# Designing a minibinder for an Olleya lipocalin

The target was a lipocalin family protein from Olleya.

Target sequence: MKKLTLVFSLFSLILFSCGNDDDNGDSITQDPFIATWQYYKYFEDGTEIVLEDCETQSTFQVFENGDFMSTFYELDTNDDCQIEGTTNGTWENVGNGFYSTTFDGETVTSEVHFDGNTLYFEDVDGGITYRDVYIKI

Starting minibinder: QEELEKEYLESVERIKKEFQEELKALKEAARKAEAAGEATPEVRRRVNILPGSIIQKYMRRLRAAKREYRRKRKEEKEKLEQ

This is the structural model for those sequences.
């Protein structure tokens, strides 16, 4: 199946990993990652790049039972809003702000930064800092 | 226009190929470190776990290619309507 790019291109990119020996003391109430998160804002070097309305329909859900699912939307080449891809997998809190997801046998790990009712992840590529922000709904 | 679309699809395939090559190189580097007895717990995690930053890089490149194609197609359409 040559649709690996769709699976790879979904919200699995914001997450990965697992199997770390360090069980980093989850809160006895509930992991803050457990919620439905909606794509909210995007920044390059601190400058907001305004998302298309289509893109803000993108969500991912983190379930208490360890399941993870996402739906990503993007304008197609005809400017019509389409589902770019979906994923179903699992997640794990691996400690120190790091979370993992596993999809199709691949595990991805990312640092998640919580800020009130939002979270973001961030990476640097080519000297530019990229930030994707999600809001709890 | 078919020429613009072909260029876009070739860009997508090139980006996908580069991603697969970078993943392969990452896994090979981690394997070599382990074989040389230099594998730390962090290195072992990288062999089996992909850093999200690599995936984000290639996702952004795919988005950029699509945006560029949409921009060029719009410009070409506007020229034909003149």

Nothing was measured in a laboratory: all structures and binding effects were computer predictions.

## The acidic strand and its neighbors

The first candidate carried R60M. Arg60, on the binder's second helix, had formed salt bridges with the target's Asp123 and Asp125 and rested against Tyr130. Following R60M, the binder was predicted to bind less tightly than the baseline, the best design so far. No reliable bound arrangement emerged. Methionine is long but uncharged, so it probably left the aspartates without a partner.

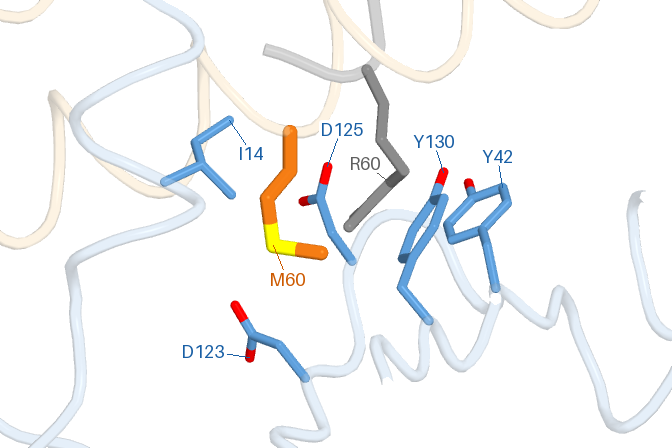
R60M near the target's Asp123, Asp125 and Tyr130, with the old side chain gray, the new one orange and target residues blue. Dashes in these pictures mark polar contacts in a single prediction; only those that persist from model to model count as bonds in the text.

Next came R45N/I49H/G52H. Binder Arg45 had hydrogen-bonded to target Asn20, Ile49 had lain against the strand from Thr107 to Thr109, and Gly52 had made a backbone hydrogen bond with Thr109. This sequence was computed to bind about as tightly as the baseline and was not kept. Asn45 found no lasting partner, while His49 touched target Thr107 and His52 touched Ser110. Gains elsewhere, including a salt bridge from binder Arg70 to target Glu52, may have offset the losses.

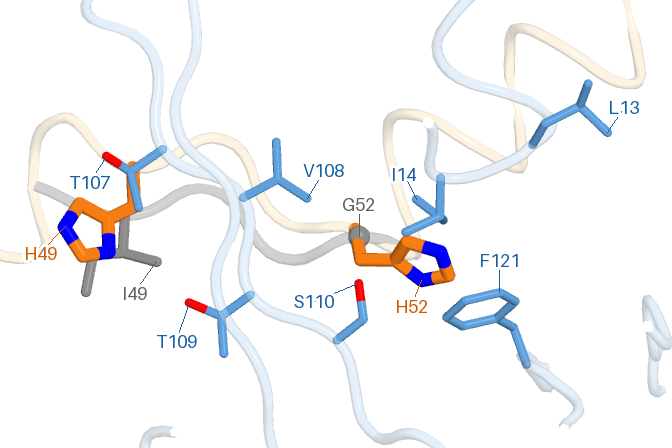
I49H and G52H beside the target strand from Thr107 to Ser110.

## Around the target's Glu55 and Asp79

R67H replaced a binder arginine that had paired with Glu55, on a target helix. Given this mutation, the variant was expected to fall far short of the baseline. It could not be placed confidently on the target. Histidine is shorter than arginine and mostly neutral, so it probably could not maintain the salt bridge.

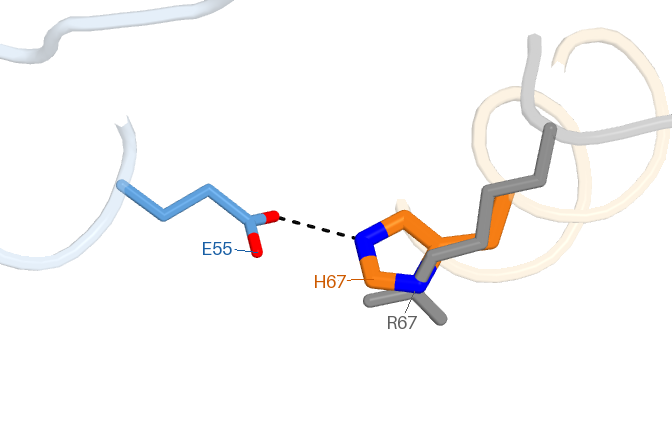
R67H opposite the target's Glu55.

R70W changed a binder residue that had lain against the target's Leu75 and Thr77 and formed a salt bridge with Asp79. The predicted effect on binding was strongly unfavorable. With no dependable complex to inspect, the cause was uncertain, but a bulky, rigid indole may have fitted poorly on this largely polar surface.

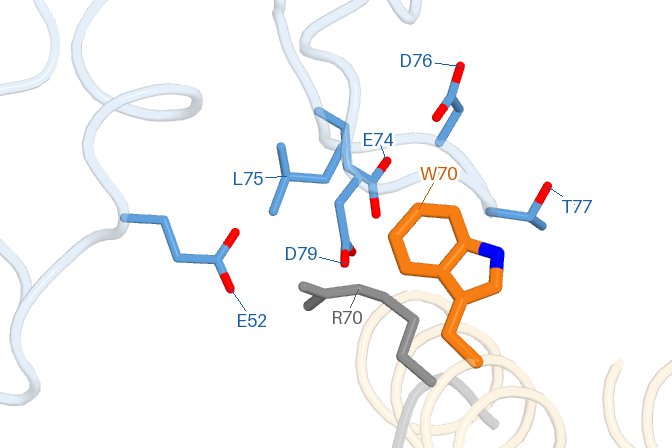
R70W among the target's Glu52, Leu75, Thr77 and Asp79.

K16N/Y58D/R70Q altered the same arginine along with binder Lys16 and Tyr58, neither of which had consistently touched the target. The binder with these mutations greatly underperformed the baseline in the prediction. Its position on the target was unresolved, and no single mutation could be blamed. One possibility was that asparagine and aspartate, both poor helix formers, unsettled the binder's fold.

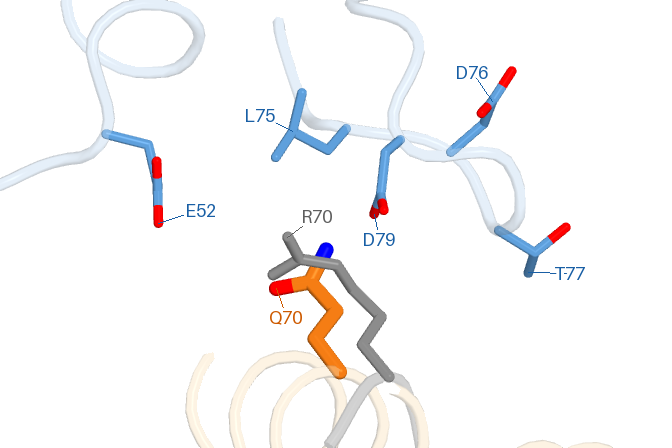
R70Q near the target's Glu52, Leu75 and Asp79.

## The strands bearing Thr109 and Asp123

In R45A/L50F/K57R, the affected binder residues were Arg45, which had bonded to target Asn20; Leu50, whose backbone had paired with Thr107 and Thr109; and Lys57, which had leaned on Asp125. The result was likely a poorer binder than the baseline, by prediction. No trustworthy complex was obtained, so contacts could not explain the decline or separate the mutations' effects.

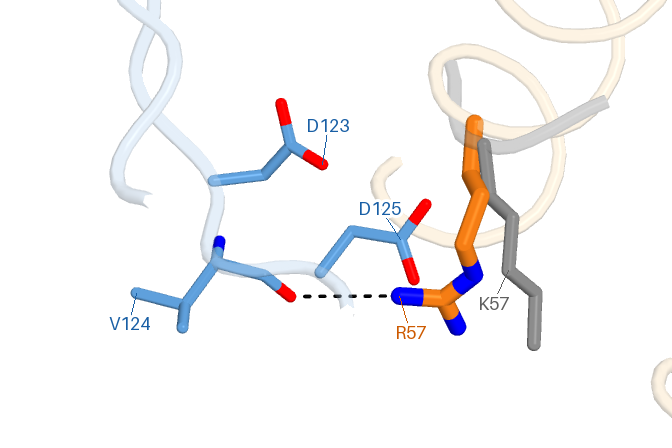
K57R beside the target's Asp123, Val124 and Asp125.

Q56R replaced a binder glutamine that had only grazed the target's Ile14, Phe121, Asp123 and Asp132. Following this mutation, the design was predicted to bind far more tightly, and it became the baseline. Arg56 formed a salt bridge with target Asp123, hydrogen-bonded to Ser110 and lay against Phe121. In this arrangement, its greater reach and positive charge probably turned a near miss into a useful contact with the acidic strand.

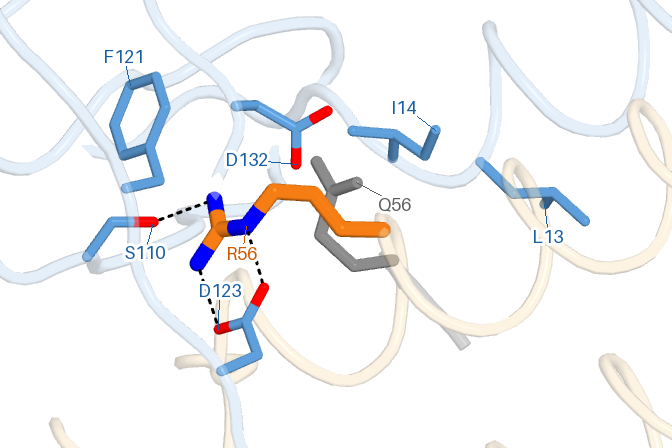
Q56R among the target's Ser110, Phe121, Asp123 and Asp132.

## The Thr77 loop and the aromatic patch

Y69A removed a binder ring that had rested on Thr77, in a target loop. The sequence containing it was modelled as binding with essentially unchanged strength and was set aside. Ala69 scarcely reached the threonine, while binder Lys66 regained a salt bridge with target Glu84. The ring's contact apparently contributed little or was easily compensated.

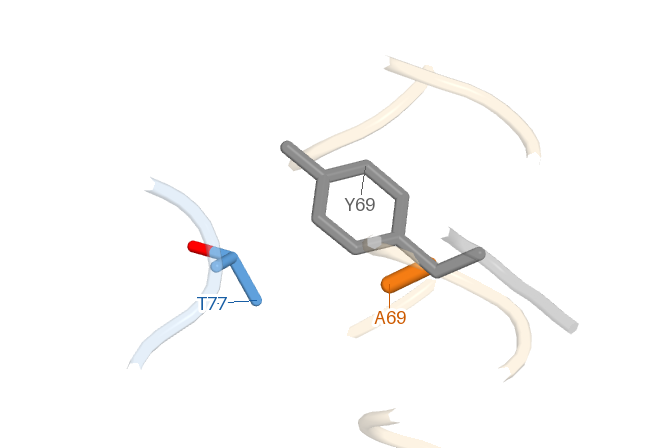
Y69A next to the target's Thr77.

R63M changed a binder arginine that had hydrogen-bonded to target Tyr39, lain against Tyr39 and Tyr42, and paired with Glu55. Given R63M, the variant was expected to fall short of the baseline. Met63 settled against target Phe72 instead. That nonpolar contact probably could not replace a side chain suited to both aromatic rings and a carboxylate, even though salt bridges appeared elsewhere.

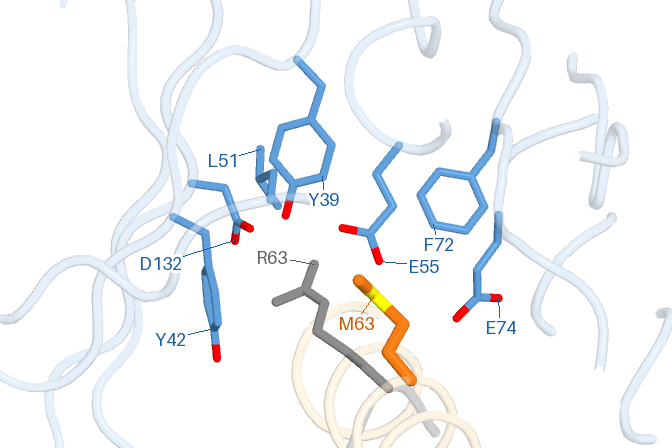
R63M among the target's Tyr39, Tyr42, Glu55 and Phe72.

## The strand around Val108

E5P/G52R/R70K came next. Binder Glu5 had hydrogen-bonded to target Thr77, Gly52 had bonded through its backbone to Thr109, and Arg70 had paired with Glu52 and Asp79. The computed effect on binding was highly unfavorable. The binder shifted, with Pro5 making no stable contact and Lys70 keeping only target Glu52. Arg52 reached the target's Val108, Ser110 and Phe121, while binder Arg56 lost the latter two. The arginines may have competed for space, though proline could also have disturbed the first helix.

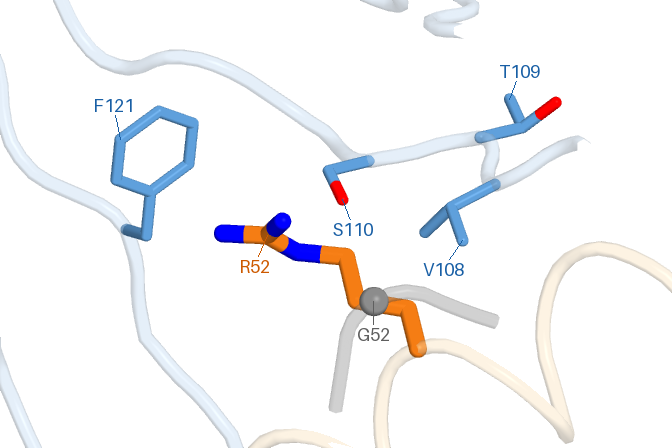
G52R near the target's Val108, Ser110 and Phe121.

P51L replaced a binder proline that had just brushed the target's Val108 and Thr109. The binder with P51L was predicted to outbind the baseline and took its place. Leu51 nestled against Val108, and the binder moved so that its Asn48 lay along the strand and made a backbone hydrogen bond with Thr109. Binder Leu50 lost its backbone bond to Thr107. Leucine probably offered the valine a better hydrophobic partner, and removing proline's ring may have let the backbone adjust.

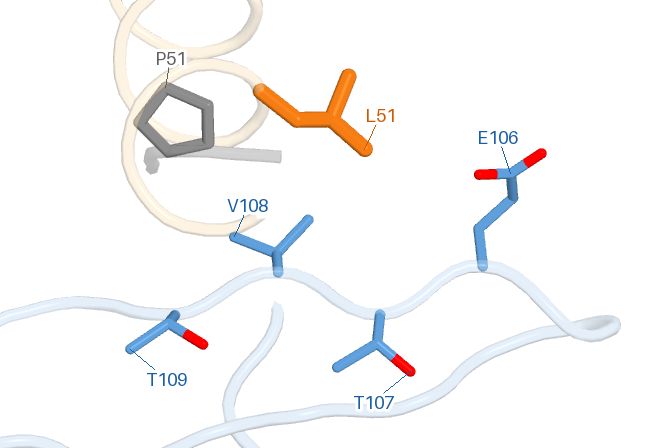
P51L against the target strand from Glu106 to Thr109.

## The edges of the interface

Before E5G/K16W/R45K, binder Glu5 no longer had a regular partner, Lys16 touched target Phe8, and Arg45 rested on Phe98. The variant was computed to be likely on par with the baseline and was not adopted. Gly5 stayed clear of the target, Trp16 touched Val7, and Lys45 remained on Phe98. These exchanges apparently replaced like with like, as lysine shares arginine's long aliphatic stem.

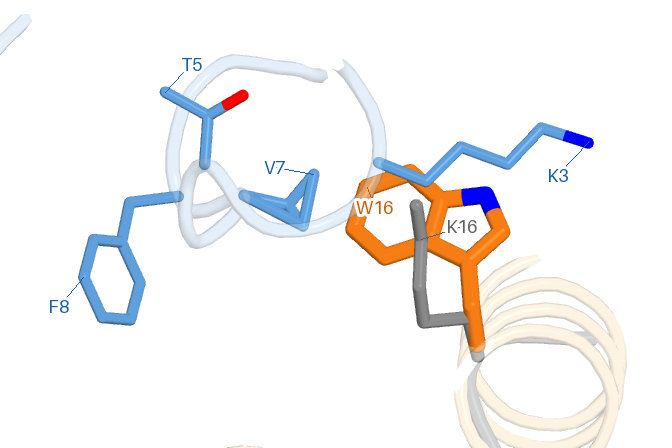
K16W near the target's Val7 and Phe8.

## The arginines facing Asp79 and Asp123

R70Q was then tried alone. Binder Arg70 had been bridging the target's Glu52 and Asp79 and touching Leu75. Following R70Q, the design was predicted to bind about as tightly as the baseline, which stayed unchanged. Gln70 made only glancing contact with those residues, so the salt bridges seemed dispensable here. This cast suspicion on the other mutations in K16N/Y58D/R70Q, although that candidate had a different parent.

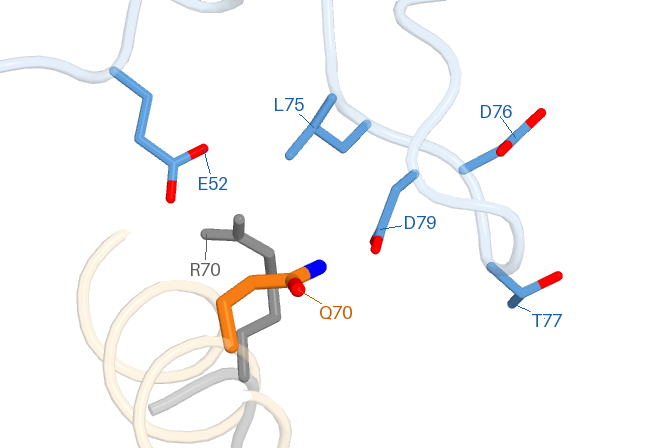
R70Q facing the target's Glu52, Leu75 and Asp79.

R56Q restored the binder's original glutamine, replacing an arginine that had hydrogen-bonded to target Ser110 and paired with Asp123. The sequence containing R56Q bound with much the same predicted strength, and Arg56 was retained. Gln56 hardly reached the target's Asp123 and Asp132. The contacts did not explain the contrast with the earlier large gain. Perhaps the shift accompanying P51L had reduced the binder's reliance on this arginine.

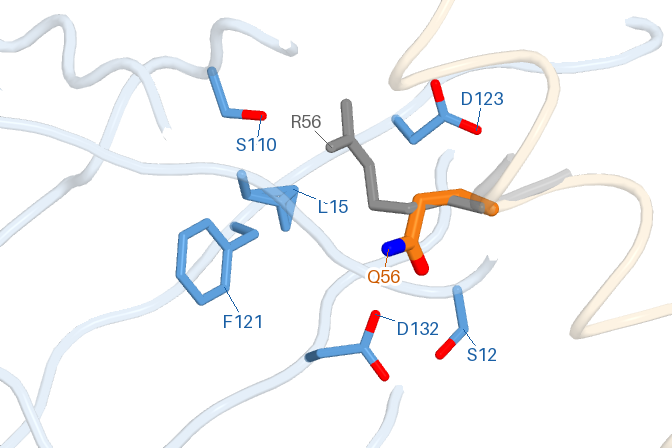
R56Q near the target's Ser110, Asp123 and Asp132.

## Val108 and the target's N-terminal segment

E5L/A33I/G52L changed binder Glu5 and Ala33, both without lasting target contacts, and Gly52, which by then only skimmed target Val108. Given these mutations, the variant was expected to surpass the baseline, and all three were carried forward. Leu52 lay against the target's Val108 and Ser110, while Leu5 and Ile33 remained off the interface. Binder Arg56 lost Ser110 but gained a salt bridge with Asp132. Added hydrophobic packing was a plausible cause, although G52L was never tested alone.

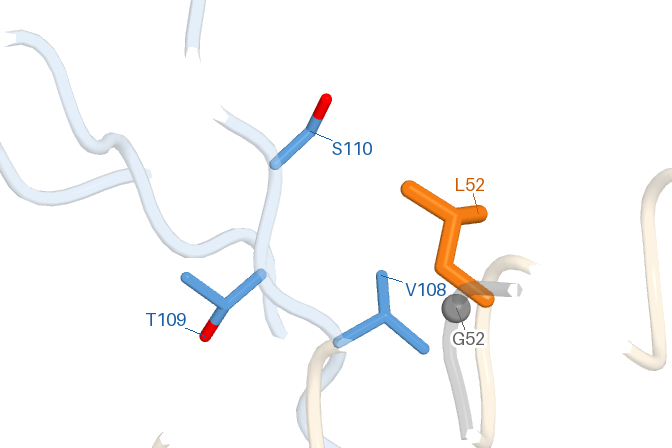
G52L beside the target's Val108, Thr109 and Ser110.

M59N replaced a binder methionine that had rested on Phe11, in a target helix. It had no appreciable predicted effect on binding and was not kept. The binder shifted, and Asn59 touched target Phe8 and hydrogen-bonded to Ser12. The polar contact may have compensated for the lost hydrophobic one.

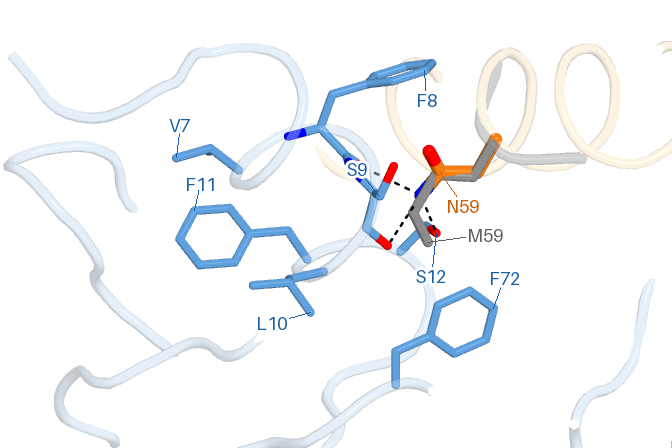
M59N near the target's Phe8, Phe11 and Ser12.

## The whole interface

The best design carried E5L/A33I/P51L/G52L/Q56R. It was predicted to bind far better than the starting minibinder, with a confidently modelled interface.

Final sequence: QEELLKEYLESVERIKKEFQEELKALKEAARKIEAAGEATPEVRRRVNILLLSIIRKYMRRLRAAKREYRRKRKEEKEKLEQ

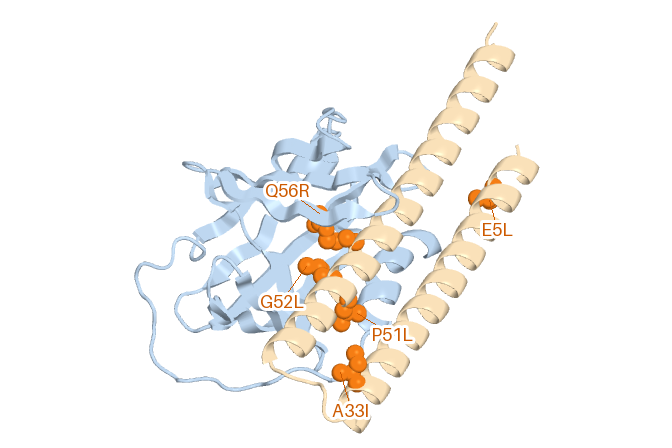
The final complex, with the target pale blue, the binder pale orange and side chains differing from the start shown as orange spheres.

The predictions favored a second helix that presented long, positively charged side chains to the target's acidic surface. The strongest cases were binder Arg60, facing Asp123 and Tyr130; Arg63, facing Tyr39 and Glu55; and Arg67, also facing Glu55. Arginine at binder position 56, near target Asp123 and Asp132, helped greatly at first but mattered little after P51L.

Beside target Val108, the predictions favored hydrophobic side chains: leucine at binder position 51 and, less certainly, at 52. Backbone pairing between binder Asn48 and target Thr109 accompanied this packing.

Binder positions 59, 69 and 70 were more permissive, accepting asparagine, alanine and glutamine respectively in the backgrounds tested. The changes to avoid, by prediction, were methionine at 60 or 63, histidine at 67 and tryptophan at 70. Aspartate at 58, asparagine at 16, proline at 5 and arginine at 52 also warranted caution, though each appeared only alongside other mutations.